Side chains at the interface of a minibinder with Shewanella IMP dehydrogenase

The surface to picture is an exposed β-strand, with hydrophobic and charged side chains around it and a helix lying alongside. It belongs to our target, inosine 5'-monophosphate dehydrogenase from Shewanella, and a 68-residue minibinder was modelled against it. Every structure and outcome here was computed, and none was measured in an experiment.

The target sequence: MVTVEQIMSHRVVTVEMDDRLATAKDIFDNVPFHHLVVLDEHNQVSGILARADLVNAISPNLGTAAELTRDIETLQKRVHQVMAHHPITIPPELDVNSASELILSKGITCLPVLVDKEIVGIVSWRDLLAHYCGLEPLNGEQP

The starting binder: SRLRRDIAASLAFAEDVFGGPPDDIEAEFFSADEARVVFYSTKGTVEANIKDGIIFFKVGLYDPAKRQ

Predicted complex (target, then binder):
């Protein structure tokens, strides 16, 4: 039985709740990761910011000739205003079929993996798909 | 060792975020399996907290509007 810890990413990119979306955009623009783990002031998982959440929250005019000041101001929103709150988390020993069913039934794209409230990894639908296709674990190295 | 591999991976991540090599690197080693490494650039910082084969990245990029 293949477990989540065998296929999960051990590289976790974090941001803080009060970071601006401009920071998150710079991260997403420079790395192939699709999710950021949002931490509170106590370094506890508070939320997940997906690339899609960012794209939906900022102006499509950014970086174009149509850009206006109000478009730039969408980058000043805070991560906590856009993130998915109270993410569903799983233990590392959960089997990959159960993780896949959870992703599908809840309509989510990734699951932080915790031991005793400490994050030890993150598993996404991409990691699960790679597993079912017989590929080596991605470990955050594939877009 | 695993720690050496994870530090090298952290440097590669920081170089991707910065679009080039860091200007400076600070490292604190807590054990054979635990370290904190901070990569500095004009663009900002990347902090890698490494423990037991897990890397936590905190990225602190400067506000582009304030880069003067």
């Amino acid at each position: 039985m293949v477990t989540v810890e065998q296929i999960m990413s051990h590289r976790v990119v974090t941001v803080e709740m009060d970071d601006r979306l401009a920071t998150a955009k710079d991260i997403f623009d420079n790395v192939p990761f699709h999710h950021l783990v949002v931490l509170d002031e106590h370094n506890q998982v508070s939320g997940i910011l997906a690339r899609a959440d960012l794209v939906n929250a900022i102006s499509p005019n950014l970086g174009t000739a149509a850009e206006l000041t109000r478009d730039i101001e969408t980058l000043q929103k805070r991560v906590h205003q856009v993130m998915a709150h109270h993410p569903i988390t799983i233990p590392p020993e959960l089997d990959v079929n159960s993780a896949s069913e959870l992703i599908l039934s809840k309509g989510i794209t990734c699951l932080p993996v915790l031991v005793d409230k400490e994050i030890v990894g993150i598993v996404s639908w991409r990691d699960l798909l790679a597993h079912y296709c017989g590929l080596e674990p991605l470990n955050g190295e594939q877009p | 060792s695993r720690l050496r591999r994870d530090i090298a991976a952290s440097l590669a991540f920081a170089e991707d975020v910065f679009g080039g090599p860091p200007d400076d690197i600070e490292a604190e080693f807590f054990s054979a399996d635990e370290a904190r490494v901070v990569f500095y650039s004009t663009k900002g910082t990347v902090e890698a907290n490494i423990k037991d084969g897990i890397i936590f990245f905190k990225v602190g990029l400067y506000d582009p509007a304030k880069r003067q």

At the start, the binder's fourth strand paired with the target's strand through backbone hydrogen bonds from binder I55 and F57 to target H10, V12 and T14. Binder I54, F56, V59 and L61 added side-chain packing, while F13, on the first helix, rested against target V13, V31 and F33. Each trial made substitutions in the best design so far, which I will call the template, and was compared with it.

1. With F57->Y, in the binder's fourth strand, predicted binding was essentially unchanged. Tyrosine kept the backbone hydrogen bonds to target V12 and T14 and the packing against V13, and it also reached R11. That extra contact brought no clear benefit, so the starting design remained the template.

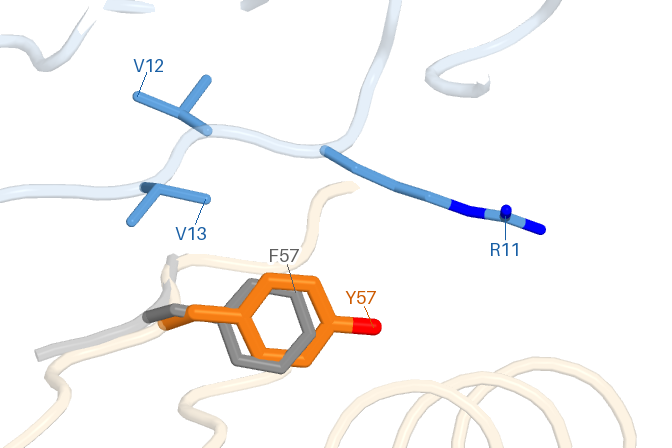
F57->Y beside target R11, V12 and V13, with the old side chain in gray, the new one in orange and target residues in blue. In every panel, a dashed line is a polar contact in that particular model; the description keeps to bonds found in a majority of the models.

2. Next door, F56->I greatly improved the modelled interface. Both side chains lay against target V12 and I119, but new contacts appeared elsewhere: binder V59 made a backbone hydrogen bond to target T14, binder I55 met target R11, and binder K43 formed a salt bridge with target D26. Probably the smaller, β-branched isoleucine let the two strands settle together over a longer stretch. This design became the template.

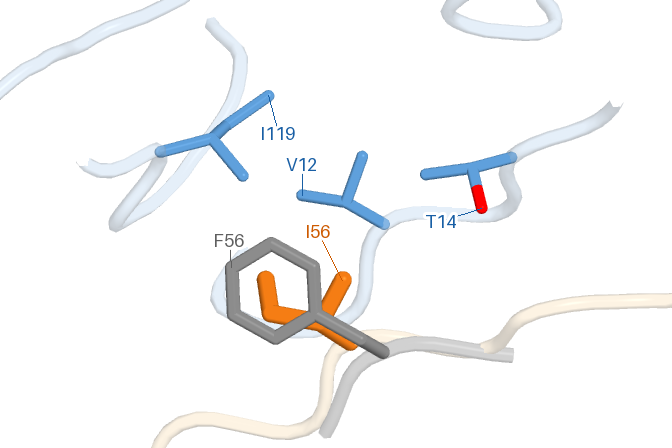
F56->I with target V12, T14 and I119.

3. D16->N, on the binder's first helix, made no appreciable difference to the prediction. Aspartate and asparagine both only grazed target N30 and V31, which suggests that the negative charge did little here. The substitution was not kept.

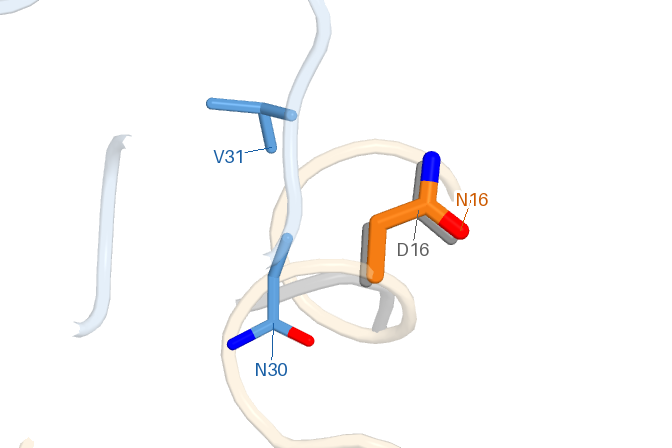
D16->N near target N30 and V31.

4. Combining D16->N with K66->R, in a binder loop, left predicted binding about level. Position 16 stayed at the fringe of the interface. The lysine had no steady partner, and the arginine came near the like charge of target R20 without an evident penalty. The template stood.

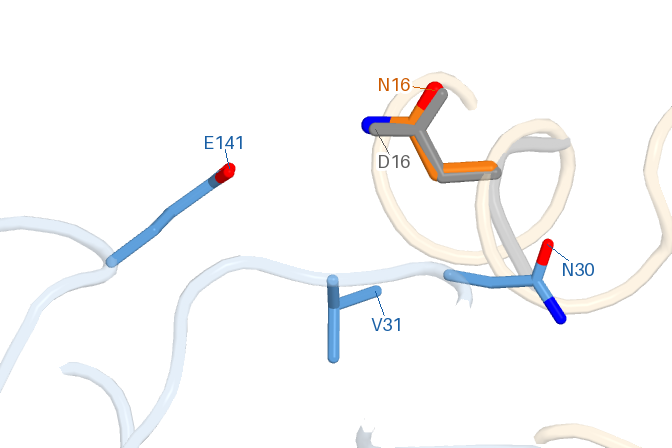
D16->N with target N30, V31 and E141.

5. A9->I on the first helix and I55->T on the fourth strand came out even with the template in the prediction. Threonine preserved the backbone bonds to target H10 and V12 but gave up the packing against R11, while the new isoleucine leaned on that arginine, which alanine had only brushed. One contact may have made up for the other. Neither substitution was carried forward.

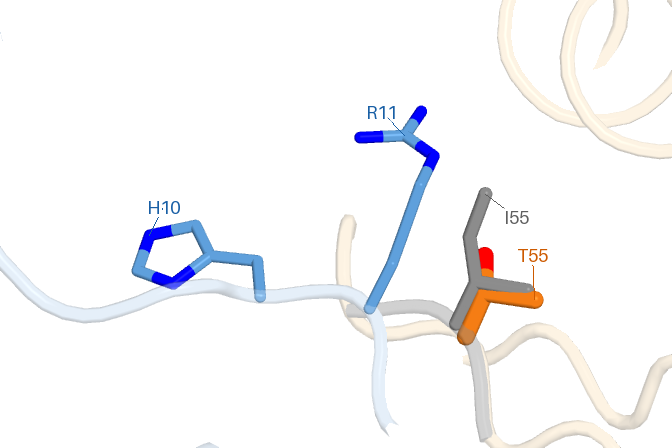
I55->T beside target H10 and R11.

6. The pair I55->A and I56->V was computed to be unfavorable, and was dropped. The backbone bonds at binder position 55 survived, but alanine no longer reached target R11, and valine retained target I119 while losing V12. Trimming two adjacent side chains probably left too little packing, though the cost could not be divided between them.

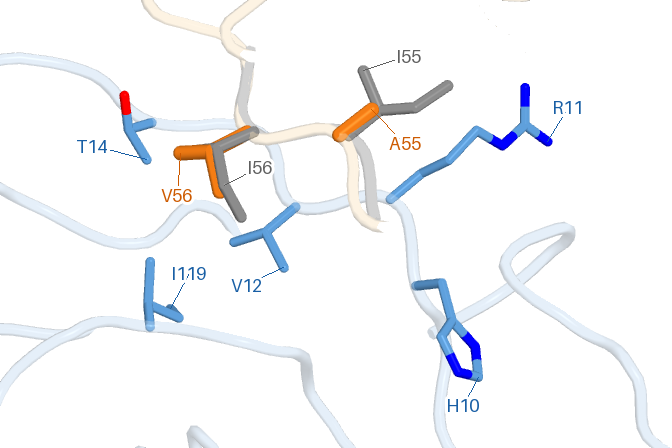
I55->A and I56->V with target H10, R11, V12, T14 and I119.

7. With A9->E on the first helix and D63->E in a loop, the modelled interaction got stronger. Binder E9 lay along target R11 and formed a salt bridge with it. That arginine also gained a salt bridge from binder D6 and a hydrogen bond from the backbone of binder G53. Position 63 kept its salt bridge to target R20 but lost its packing there. The network around R11 seems the likelier explanation, although the substitutions were not separated. Both entered the template.

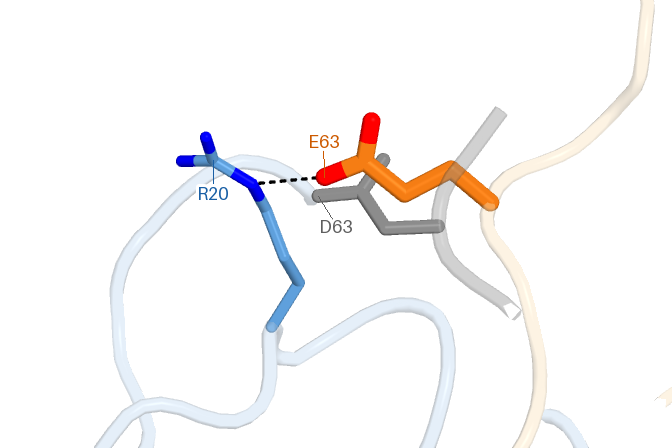
D63->E next to target R20.

8. E9->G reduced predicted binding. Glycine lost both the salt bridge and the packing with target R11, which binder F57 now touched, and binder K43 and L61 lost their contacts with target D26. This supports a role for the glutamate, though glycine may also have loosened the helix. The template kept E9.

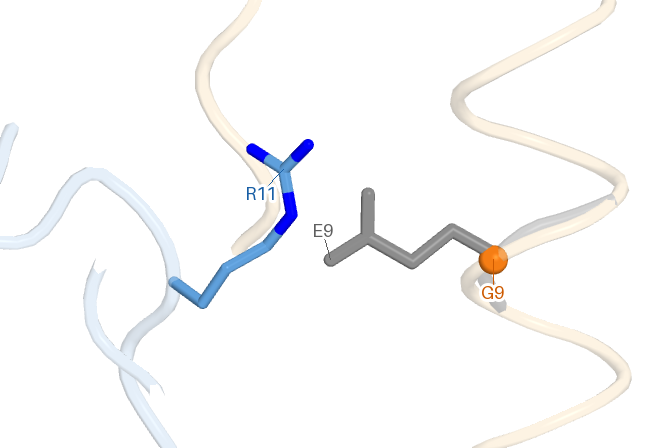
E9->G next to target R11.

9. D16->N together with I56->V left the modelled interface about as good as before. Position 16 still skimmed target N30 and V31, and valine again held I119 without V12. A smaller β-branched residue thus seemed tolerable at binder position 56, hinting that the loss in trial 6 involved I55->A. The template did not change.

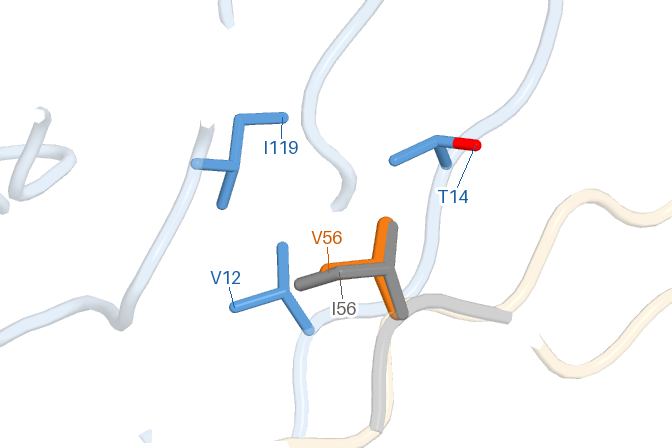
I56->V with target V12, T14 and I119.

10. D6->V on the first helix and V59->I on the fourth strand came out far behind in the prediction. The new valine made no steady contact, so the salt bridge from position 6 to target R11 disappeared. Isoleucine added target V13 to its packing against I27 but lost the backbone bond to T14. Binder E9 also let go of target R11, and binder K43 of target D26. Extra bulk at position 59 may have pried the strands apart, but this trial could not assign the blame. Both substitutions were discarded.

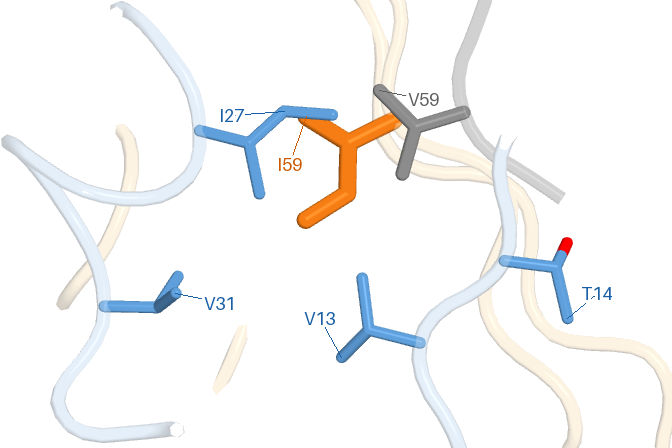
V59->I among target V13, T14, I27 and V31.

11. After D6->W alone, predicted binding held steady, and the template stayed as it was. Tryptophan made only glancing contact with target R11, in place of the aspartate's salt bridge. That bridge therefore looked dispensable, which points toward V59->I, or the combination, as the trouble in trial 10.

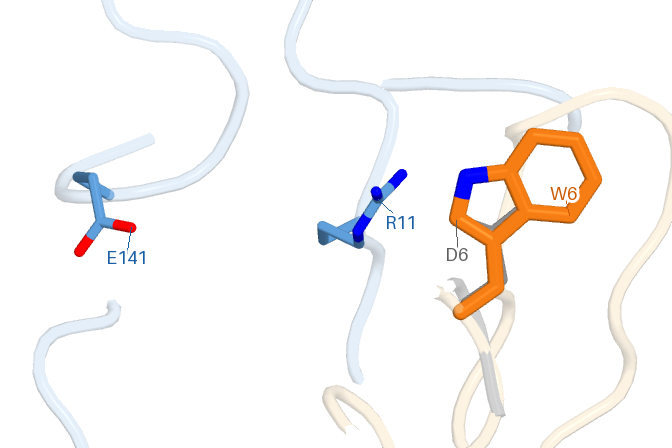
D6->W with target R11 and E141.

12. With D16->T and I56->F, the modelled interface deteriorated sharply. Threonine only brushed target N30. Phenylalanine touched target V12 and I119 as isoleucine had, but the salt bridge from binder K43 to target D26 was lost. This mirrored trial 2 and suggests that the ring fitted poorly, although threonine may have contributed. Neither was retained.

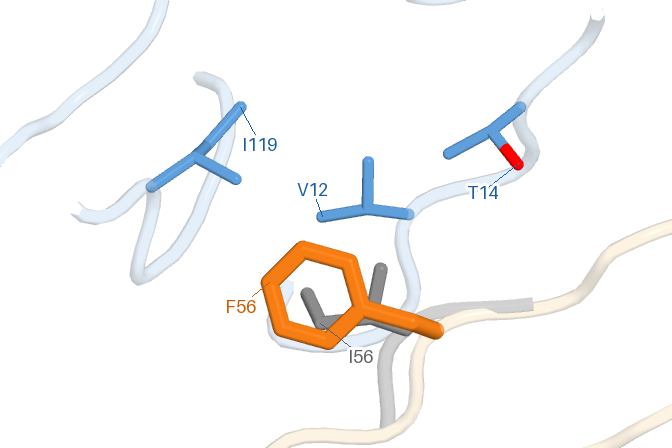
I56->F with target V12, T14 and I119.

13. F13->R and I55->H were together computed to be strongly unfavorable, and were set aside. Histidine preserved the contacts of isoleucine. Arginine still touched target V13 and F33 and gained a salt bridge to E141, but lost V31. Binder V17 gained a backbone hydrogen bond to target N30, while binder D6, E9 and G53 each lost a contact with target R11. Plausibly, a charge on this hydrophobic patch shifted the helix, though the arginine was not tested alone.

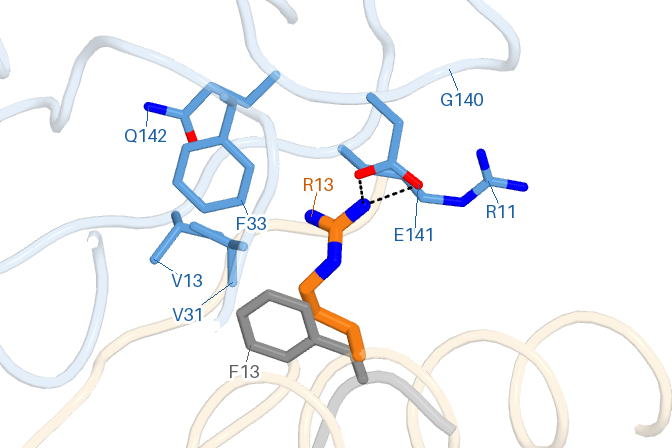
F13->R among target R11, V13, V31, F33 and E141.

14. G44->Y on the third strand and F57->W on the fourth improved predicted binding. Where glycine had no steady contact, tyrosine lay against T23 and D26 of the target helix and hydrogen-bonded to D26. Tryptophan kept the strand pairing and exchanged target V13 for R11 and F33. Binder K58 gained packing and a salt bridge with target E16, while binder L61 left target T23 and D26, and binder E63 left target R20. Either aromatic residue, or both, could account for the gain, and both joined the template.

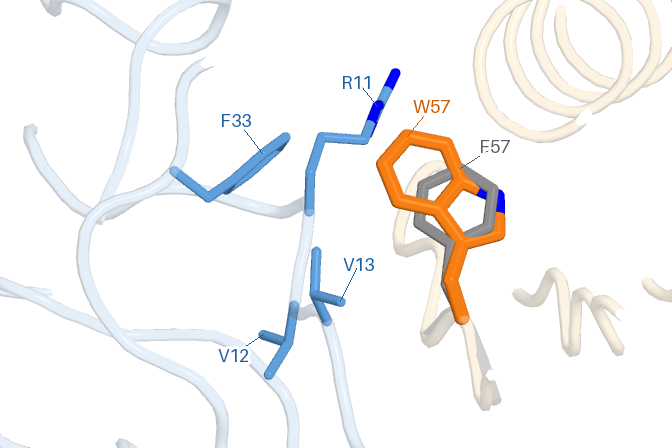
F57->W with target R11, V12, V13 and F33.

15. F13->Y with D16->R, both on the first helix, made the modelled interaction much weaker. Tyrosine kept target V13 and V31 but lost F33, and arginine merely skirted N30, V31 and P32. A hydroxyl may suit the hydrophobic patch poorly, but the charge reversal at position 16 could also have mattered. The template was retained.

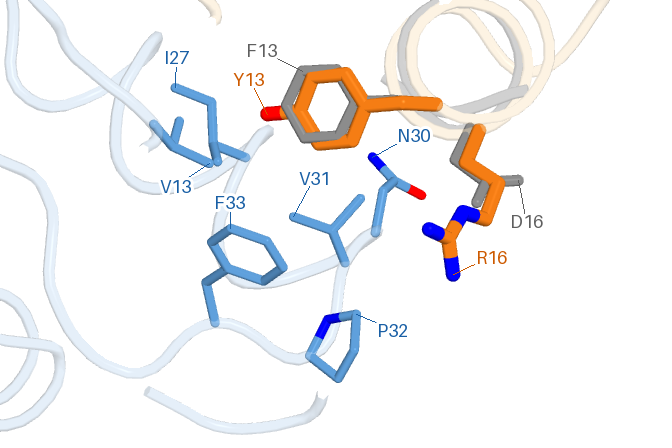
F13->Y and D16->R with target V13, N30, V31, P32 and F33.

16. I54->V, on the fourth strand, left predicted binding effectively unchanged. Valine covered target H10 and V120 as isoleucine had, so the extra methyl group seemed unnecessary. A new salt bridge from binder K51 to target E118 brought no clear advantage, and the substitution was not adopted.

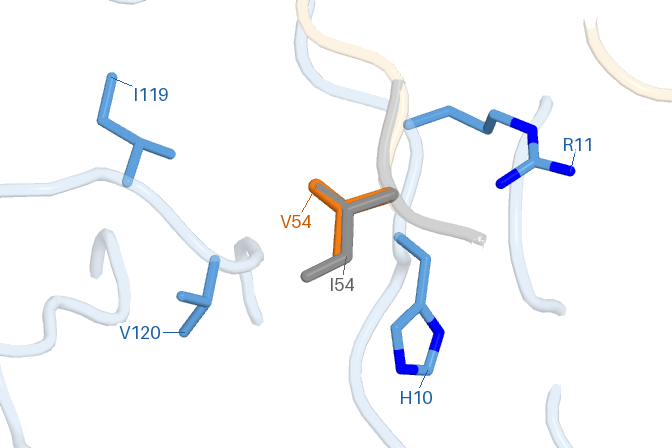
I54->V with target H10, R11, I119 and V120.

The best design was therefore that of trial 14, carrying A9->E, G44->Y, F56->I, F57->W and D63->E. It came out far ahead of the start in the prediction, and its interface was modelled with confidence.

Its sequence: SRLRRDIAESLAFAEDVFGGPPDDIEAEFFSADEARVVFYSTKYTVEANIKDGIIIWKVGLYEPAKRQ

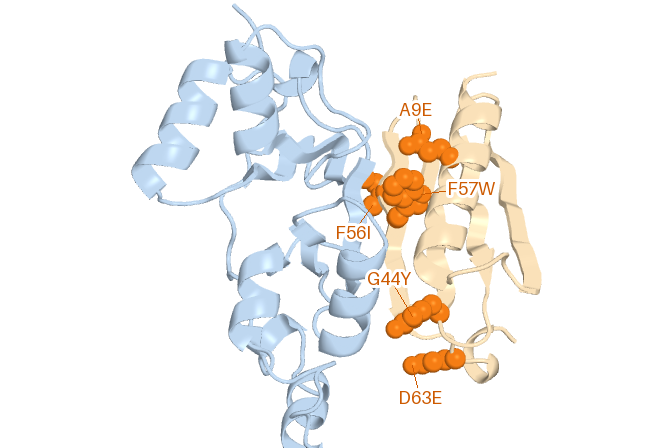
The whole final complex, with the target in pale blue, the binder in pale orange and the side chains that differ from the start as orange spheres.

So what does this target want from a binder? The predictions favored a strand paired with target H10, V12 and T14 through the backbone of binder positions 55, 57 and 59. Along it they favored compact hydrophobic side chains: isoleucine or valine at 54, isoleucine at 55 and 56, and valine at 59. Position 57 accepted each aromatic residue tried, and tryptophan there came out ahead when accompanied by a tyrosine at 44 facing the target helix. On the binder's helix, the preferred design had phenylalanine at 13 over target V13, V31 and F33, and glutamate at 9 beside target R11. Binder K43 and K58 supplied countercharges for target D26 and E16.

The predictions argued most directly against phenylalanine at binder position 56 and glycine at 9. With less certainty, because the substitutions came in pairs, they also disfavored a polar or charged group at 13, extra bulk at 59, and trimming 55 and 56 together.